Researcher: A binder for this site on the DUF1857-domain-containing protein from Dothideomycetes faces mixed chemistry. Nonpolar side chains gain from being covered, while the charged and polar groups beside them need partners if they lose their water.

The target sequence is: MPVVIHCAYTEAVNPSGASPVLTRDQIWNGMQRKIRKAQDFVPIIDGCDVLEEKHTEVVREAHFMEFNGNPPKSVKEVCKSYYPTKVDFWQPDGTLITNTVSDGSSLEEADLNMTYTFEWRYPNVEEGSEDHKQKLEASRKGAKQAVHSSIEAMRRMASAGELD

The starting design, a 68-residue minibinder, is: MIDDFEVYQFPDGSLVMSAELYKDPAAQSVLAVFLLLGRSINPDEFRRVYRRWVRRLDRRDRRAARRR

The predicted pose of the binder on its target:
Amino acid sequence: MPVVIHCAYTEAVNPSGASPVLTRDQIWNGMQRKIRKAQDFVPIIDGCDVLEEKHTEVVREAHFMEFNGNPPKSVKEVCKSYYPTKVDFWQPDGTLITNTVSDGSSLEEADLNMTYTFEWRYPNVEEGSEDHKQKLEASRKGAKQAVHSSIEAMRRMASAGELD
Amino acid sequence: MIDDFEVYQFPDGSLVMSAELYKDPAAQSVLAVFLLLGRSINPDEFRRVYRRWVRRLDRRDRRAARRR
Repeated sequence: MPVVIHCAYTEAVNPSGASPVLTRDQIWNGMQRKIRKAQDFVPIIDGCDVLEEKHTEVVREAHFMEFNGNPPKSVKEVCKSYYPTKVDFWQPDGTLITNTVSDGSSLEEADLNMTYTFEWRYPNVEEGSEDHKQKLEASRKGAKQAVHSSIEAMRRMASAGELD
Repeated sequence: MIDDFEVYQFPDGSLVMSAELYKDPAAQSVLAVFLLLGRSINPDEFRRVYRRWVRRLDRRDRRAARRR
């Protein structure tokens, strides 16, 4: 049976001691930048071309460098924005990746969480196989690191005045 | 940039890296890519991607400083 791995990870945007404190507007601007300049967030993306843009939808082509034995490639994604909360990244094979900002439990202005969800399709992996288990574990750890690194990229950009 | 560091991969695929590198946010971004997209972590590939990434971040910071 083909395998689809669903995983998600949530991290507080402004943990104790965070500097600068990121506002919802700054996070939203960071997400919009990720759509158009993915190379600022993802180490193996060399460039990004906006092919089409209307209202809340952007079609972009991300250019991946050669990586882990794979040749360079370009991937078109349809990015749909739902201000002020989330962006959906639709891949050509129907895979959906989401980036969502939510309130934390206090509902205070700076109490925000960032959640990413992933949907990894593996047509050549058998359900319950050792490969399936290894991919699940890697996916969970990777989701954690993706959220963490994205928040830190936005904090770095905010420090540089780039998210106003 | 952390210039002098070690990265090793054990036969079971687990990775060991310098404590300074492990705490570096840029290194964590690279680790995320390897965990999400790579089945195994080649230490030489990690070093190459990390150094390239840090240089890109540095170039962006310098451009931002000039715009102020």

Modeller: All structures and outcomes here are computed rather than measured, with binding judged from predicted interfaces. The binder's second helix lies against target residues including P43, F67, W120 and G142, while its third helix meets the target's stretch from D40 to D46. Each trial is compared with the working design, the best variant up to that point.

Researcher: What does R56T, in the binder's third helix, do?

Modeller: It is expected to reduce affinity. The arginine forms a salt bridge with target D46 and hydrogen bonds to the target backbone at V42, P43 and I45. With threonine, no reliable bound arrangement emerges. A short, neutral side chain presumably cannot span those partners, so R56 stays.

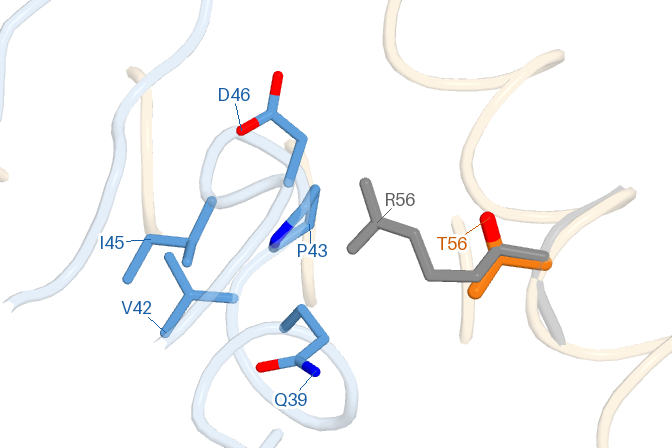
R56T is shown with the old side chain in gray, the new one in orange, and target Q39, V42, P43, I45 and D46 in blue. Here and below, any dashes link polar atoms that lie close in one sampled model; the discussion ignores those that don't recur across predictions.

Researcher: And G38A, in the loop after the second helix?

Modeller: This edit is also expected to reduce affinity, and is dropped. The glycine only grazes target F67 and N68, and the alanine variant cannot be placed with confidence. Such faint contacts explain little, though the loop may need a backbone shape that glycine adopts more easily.

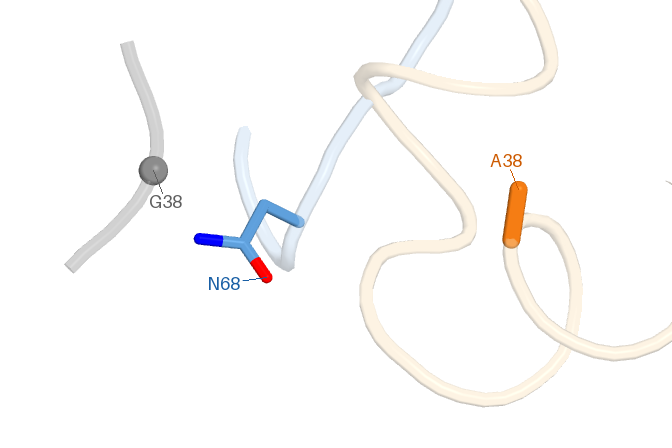
G38A is shown near target N68, with the variant laid onto the earlier design's pose.

Researcher: How does L35A fare, within the second helix?

Modeller: Reduced affinity is expected, so leucine remains. It rests against target K141 and G142, whereas the alanine variant has no dependable placement. The likely cost is the nonpolar surface that covers this part of the target helix.

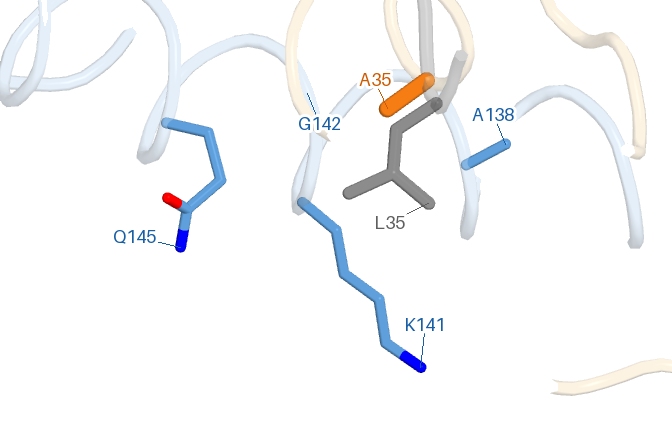
L35A is overlaid on the earlier design's pose beside target A138, K141, G142 and Q145.

Researcher: What about L35I, together with R60K in the third helix?

Modeller: The pair is expected to reduce affinity. Besides altering the side chain against target K141 and G142, it replaces an arginine that pairs with target D40 while sitting near the like charge of target R33. The variant's position is uncertain. Both edits keep the chemical class but change the shape, and either could be responsible, so neither is kept.

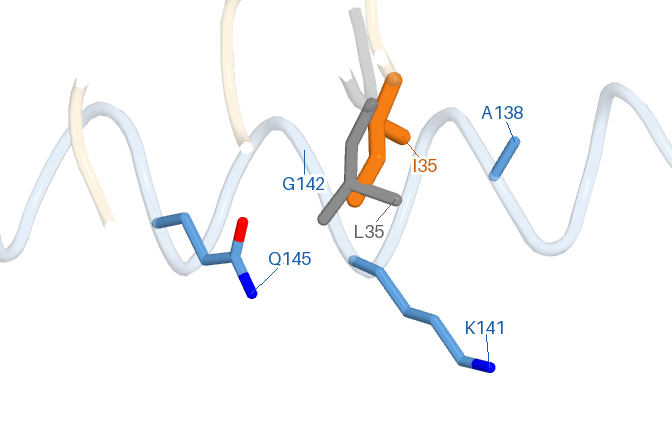
L35I is shown with target A138, K141, G142 and Q145.

Researcher: Suppose L15Y, in the second strand, is combined with R39A, in the loop after the second helix.

Modeller: That is expected to enhance affinity greatly, and both edits enter the working design. Binder R39 pairs with target D131 but lies close to the positive target K135, while A39 settles against target F67 and N68. Binder L15 has no consistent contact, and Y15 just brushes target K141. Elsewhere, the backbones of binder P11 and D12 gain hydrogen bonds to target Q134, and binder L35 reaches target A138. Relief of repulsion and closer seating may both contribute, but the credit cannot be divided between the edits.

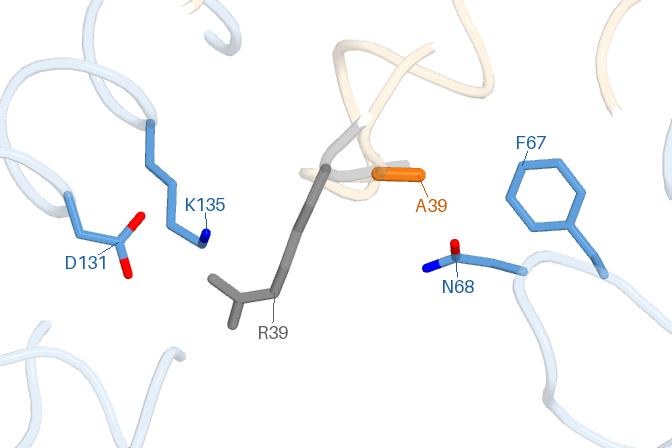
R39A is shown with target F67, N68, D131 and K135.

Researcher: What follows from L36N in the second helix with W53M in the third?

Modeller: They are expected to reduce affinity sharply, and are set aside. Binder L36 nestles among target F118, W120, G142 and A143, and binder W53 covers target D40 through P43. No trustworthy complex is predicted for the variant. Putting a polar amide among nonpolar groups could be costly, as could losing a broad aromatic ring.

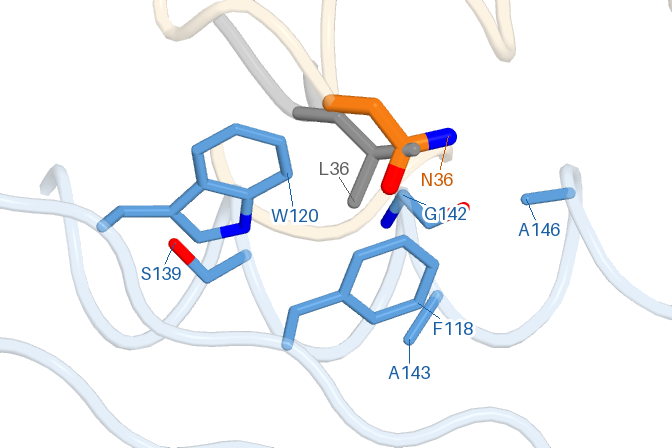
L36N is laid onto the earlier design's pose among target F118, W120, S139, G142, A143 and A146.

Researcher: And S29A, early in the second helix?

Modeller: It is expected to enhance affinity and is carried forward. Serine and alanine both lie against target P43, but now binder P25 also meets target E152, and binder L36 meets target S139. Alanine favors a helix and has no hydroxyl needing a partner, which plausibly suits a close fit against a proline ring.

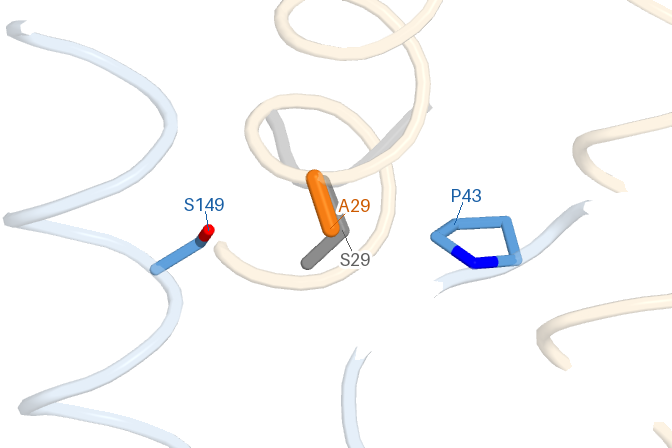
S29A is shown with target P43 and S149.

Researcher: What happens with V33I and L36A, both in that helix?

Modeller: A large reduction in affinity is expected, so the working design stands. Binder V33 touches target P43, I44 and F67, while L36 fills the pocket formed by target F118, W120, S139, G142 and A143. The variant's binding geometry is unresolved. One edit adds bulk and the other removes it, and this trial cannot separate crowding from an empty space.

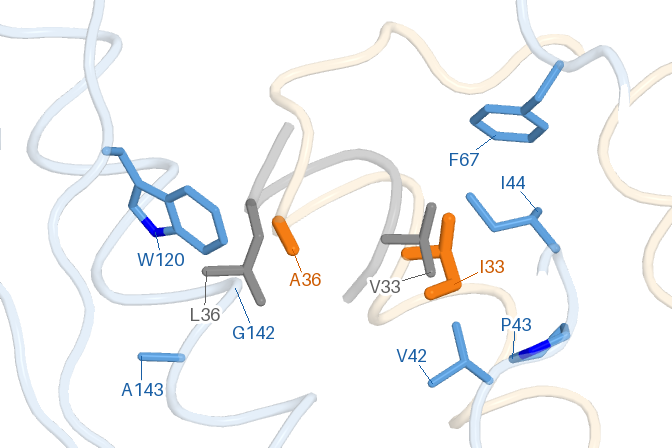
L36A and V33I are shown with target V42, P43, I44, F67, W120, G142 and A143.

Researcher: How about the neighboring edits L36R and L37A?

Modeller: Together they are expected to reduce affinity greatly, and both leucines stay. Of the leucine's partners in the pocket, R36 retains only target W120. Binder L37 touches target F67 and W120, but A37 keeps only F67. Hydrogen bonds from the binder's D12 backbone to target Q134 and from binder Q28 to target H148 disappear, as does the contact of binder L35 with target A138. A charge probably suits the pocket poorly, though the smaller neighbor may share the blame.

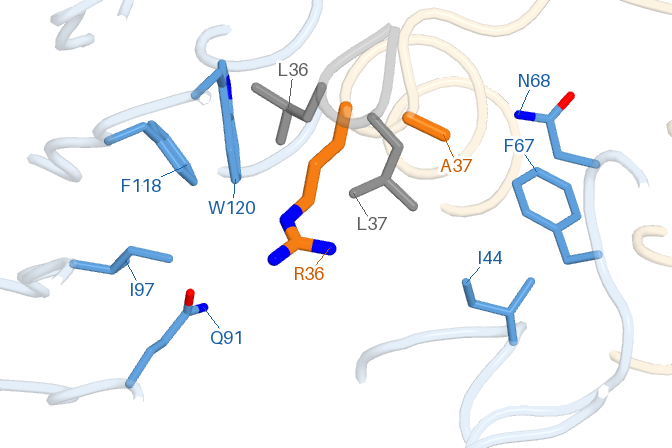
L36R and L37A are shown with target I44, F67, N68, Q91, I97, F118 and W120.

Researcher: What does L36A do alone?

Modeller: By itself it is expected to reduce affinity greatly, and is not kept. Where leucine fills the pocket, alanine merely skims target W120, Y122 and G142. Binder L37 loses target W120, and the hydrogen bonds from binder D12 and Q28 vanish again. This suggests that L36 is an anchor that also holds other binder residues against their partners.

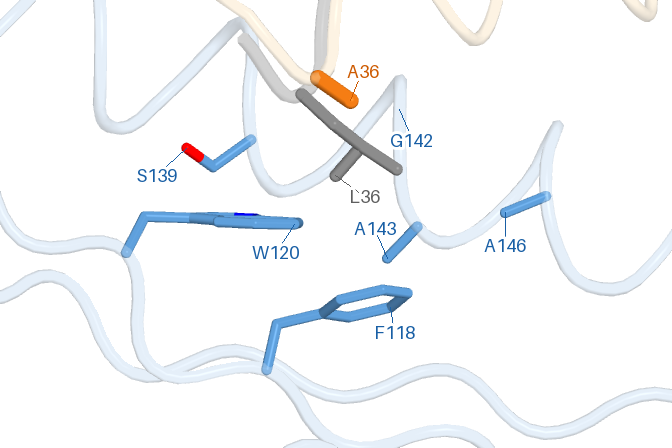
L36A is shown with target F118, W120, S139, G142, A143 and A146.

Researcher: And L35D with E45S, which sits in the third helix?

Modeller: This combination is expected to reduce affinity steeply, and is discarded. Binder L35 covers target A138, K141 and G142, while binder E45 lies on target F67 and hydrogen bonds to the backbone of target N68. The variant yields no credible bound structure. Aspartate might seem a match for the nearby lysine, but it probably replaces nonpolar cover poorly, and serine may be too short to reach the target loop.

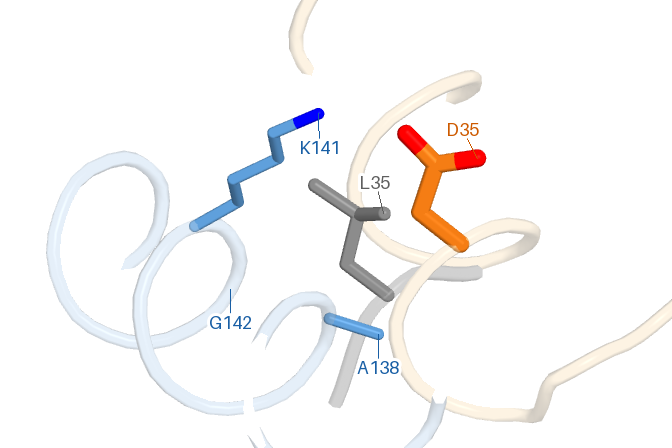
L35D is shown with target A138, K141 and G142.

Researcher: Back in the second helix, what comes of A29Y?

Modeller: It is expected to reduce affinity by a wide margin, so alanine stays. Tyrosine keeps alanine's contact with target P43, adds target Q145, A146 and S149, and hydrogen bonds to the backbone of target F41. Binder A32 and L36 also gain target K141 and A138, respectively. However, binder D12, P25 and Q28 lose their links to target Q134, E152 and H148. The ring may wedge the helix out of position, so that more local contact gives a poorer overall fit.

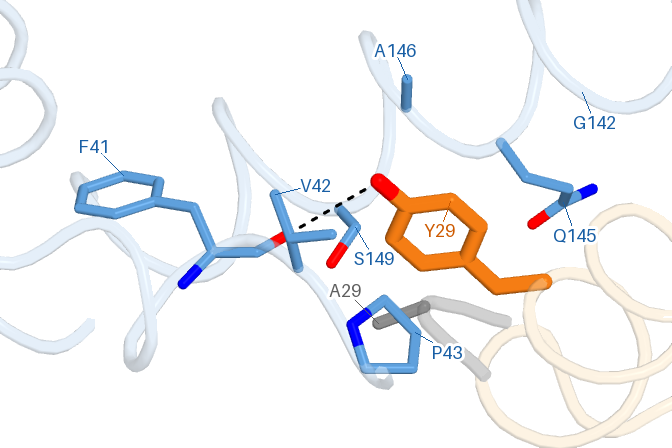
A29Y is shown with target F41, V42, P43, G142, Q145, A146 and S149.

Researcher: How does L36V compare with the working design?

Modeller: It is expected to reduce affinity, though less severely than alanine. Valine holds on to target W120 and G142 but misses F118, S139 and A143, and binder P25 parts from target E152. Nonpolar character seems to be only part of the requirement, with leucine's reach supplying the rest. Leucine is retained.

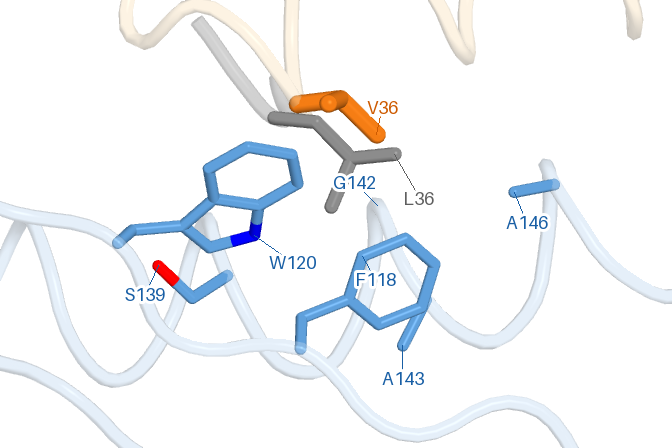
L36V is shown with target F118, W120, S139, G142, A143 and A146.

Researcher: What about D61A, farther along the third helix?

Modeller: Predicted affinity is essentially unchanged, and the edit is not adopted. Aspartate forms a salt bridge with target R156, whereas alanine has no lasting partner. Binder P25, L36 and R68 also lose contacts with target E152, S139 and A160, respectively. Those losses do not explain a level outcome, although a salt bridge can be worth little when water competes for both charges.

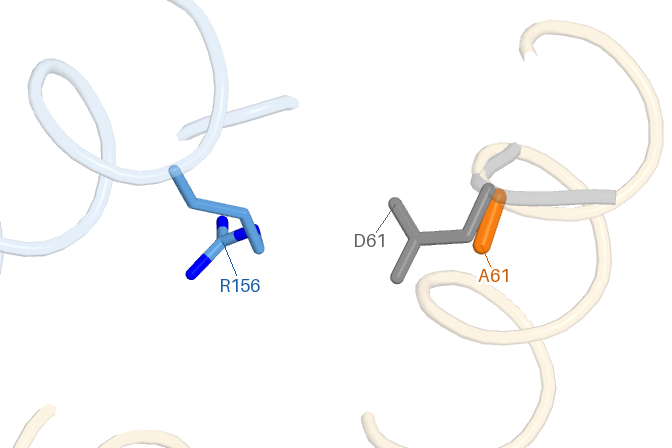
D61A is shown with target R156.

Researcher: And W53L, in the same helix?

Modeller: Here affinity is expected to be greatly reduced, so tryptophan stays. Its ring spreads across target Q39, D40, F41, V42 and P43, and with leucine the binder cannot be reliably positioned. This stretch appears to favor a flat aromatic face over a branched aliphatic one.

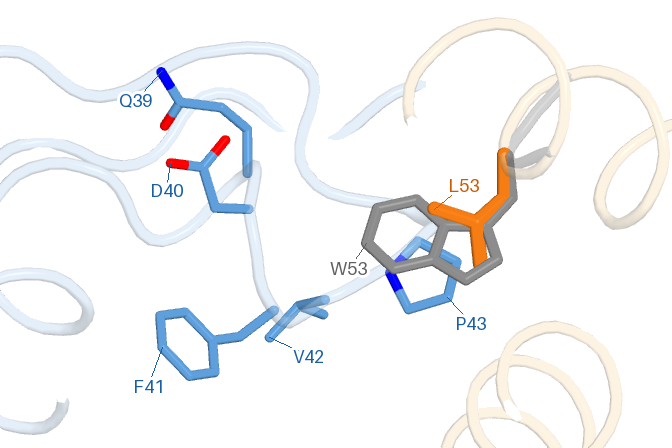
W53L is superimposed on the earlier design's pose beside target Q39, D40, F41, V42 and P43.

Researcher: What do A29I and L31F do in the second helix?

Modeller: They are expected to reduce affinity heavily, and neither goes forward. Binder A29 sits against target P43 and binder L31 against target Q145, but the variant is too uncertain for new contacts to be assigned. Crowding at position 29 would agree with the tyrosine result, although the phenylalanine could also contribute.

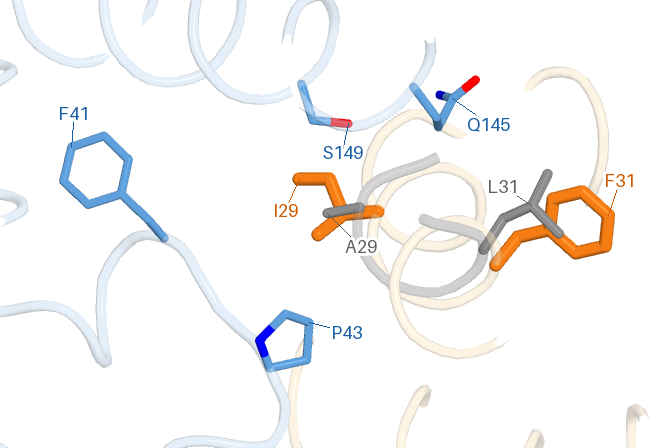
A29I and L31F are shown with target F41, P43, Q145 and S149.

Researcher: And R52Y with L57F, in the third helix?

Modeller: The expectation is a large reduction in affinity, leaving the working design as it is. Binder R52 pairs with target D46 and leans on target M65, while binder L57 touches target R156. No convincing placement emerges for the variant. Tyrosine cannot supply the salt bridge and phenylalanine may fit badly, but their separate effects are unknown.

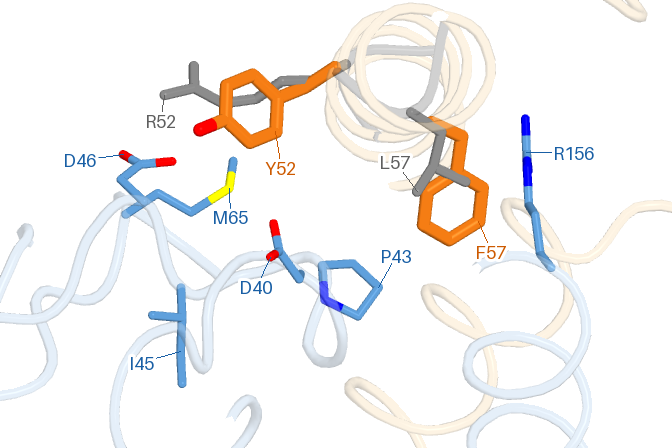
R52Y and L57F are laid onto the earlier design's pose with target D40, P43, I45, D46, M65 and R156.

Researcher: How do Q28L and F34Y fare in the second helix?

Modeller: They are expected to enhance affinity, and both join the working design. Binder Q28 touches target Q145 and hydrogen bonds to target H148, while L28 meets them only lightly. Either ring at binder position 34 rests on target F67, and binder R48 loses its hydrogen bond to the backbone of target E66. These contacts do not account for the gain. Leucine's preference for helices might help, but neither edit is tested alone.

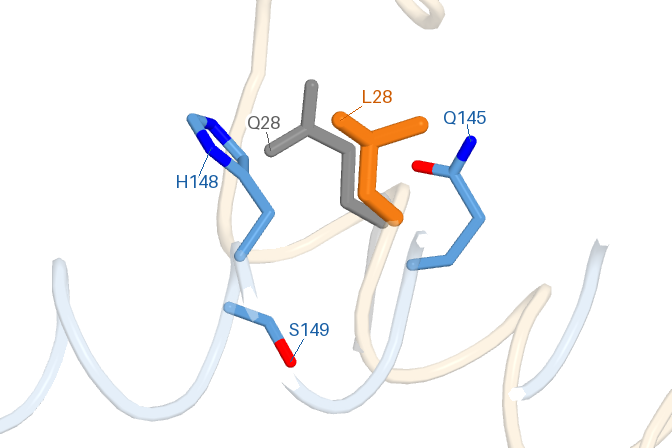
Q28L is shown with target Q145, H148 and S149.

Researcher: What does W53Y do in the third helix?

Modeller: It is expected to enhance affinity and is kept. Tryptophan covers target D40 through P43, while tyrosine lies against D40 and P43 and adds a hydrogen bond to the D40 backbone. Binder V49 gains contact with target P43, although binder A39 leaves target F67 and binder R60 loses a salt bridge to target E162. Tyrosine plausibly preserves the aromatic face that leucine lacks while satisfying a polar backbone group.

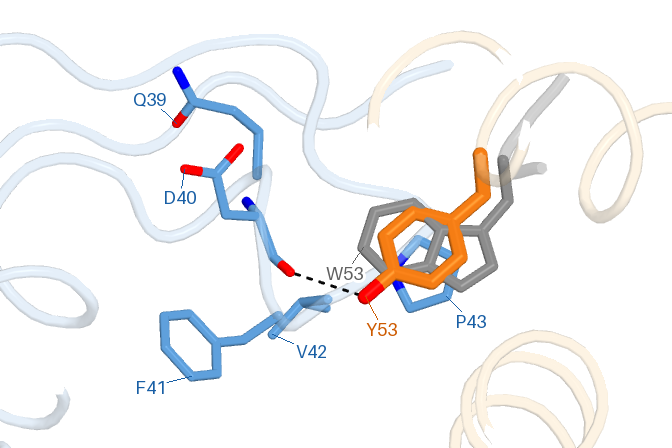
W53Y is shown with target Q39, D40, F41, V42 and P43.

Researcher: Which design ranks highest overall?

Modeller: The one carrying L15Y, Q28L, S29A, F34Y, R39A and W53Y. Together these edits are expected to enhance affinity greatly over the start, and the interface is predicted with confidence.

Its sequence is: MIDDFEVYQFPDGSYVMSAELYKDPAALAVLAVYLLLGASINPDEFRRVYRRYVRRLDRRDRRAARRR

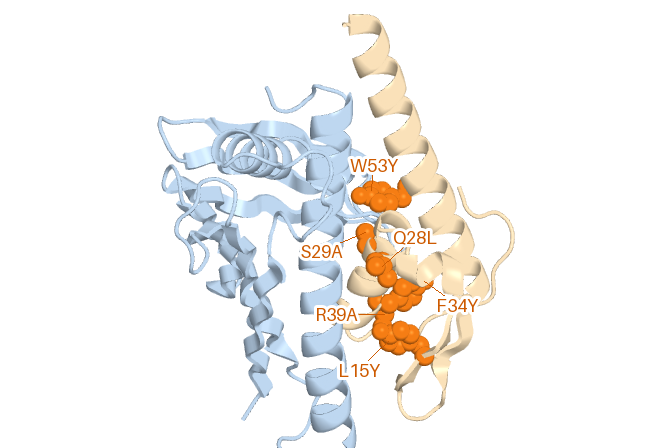
The whole final complex is shown with the target in pale blue, the binder in pale orange, and the side chains that differ from the start as orange spheres.

Researcher: So what does this target want from a binder?

Modeller: The predictions favor a closely fitted nonpolar face on the second helix. Leucine at binder position 36 reaches into the pocket by target F118 and W120, leucine at 35 covers the adjacent target helix, and a small alanine at 29 sits against target P43. Glycine is preferred to alanine at binder position 38. Binder Y15 with A39, and L28 with Y34, are supported only as pairs.

On the third helix, they favor an aromatic ring at 53, preferably tyrosine, and arginine at 56 to engage target D46 and the nearby backbone. Binder R52 shares that aspartate, though its own contribution is not isolated, and the salt bridge from binder D61 appears dispensable. The predictions argue against shortening binder residues 35, 36 or 56, adding bulk at 29, or removing the ring at 53. On the less direct evidence of paired edits, they also disfavor charge at 35 and polar or charged side chains at 36.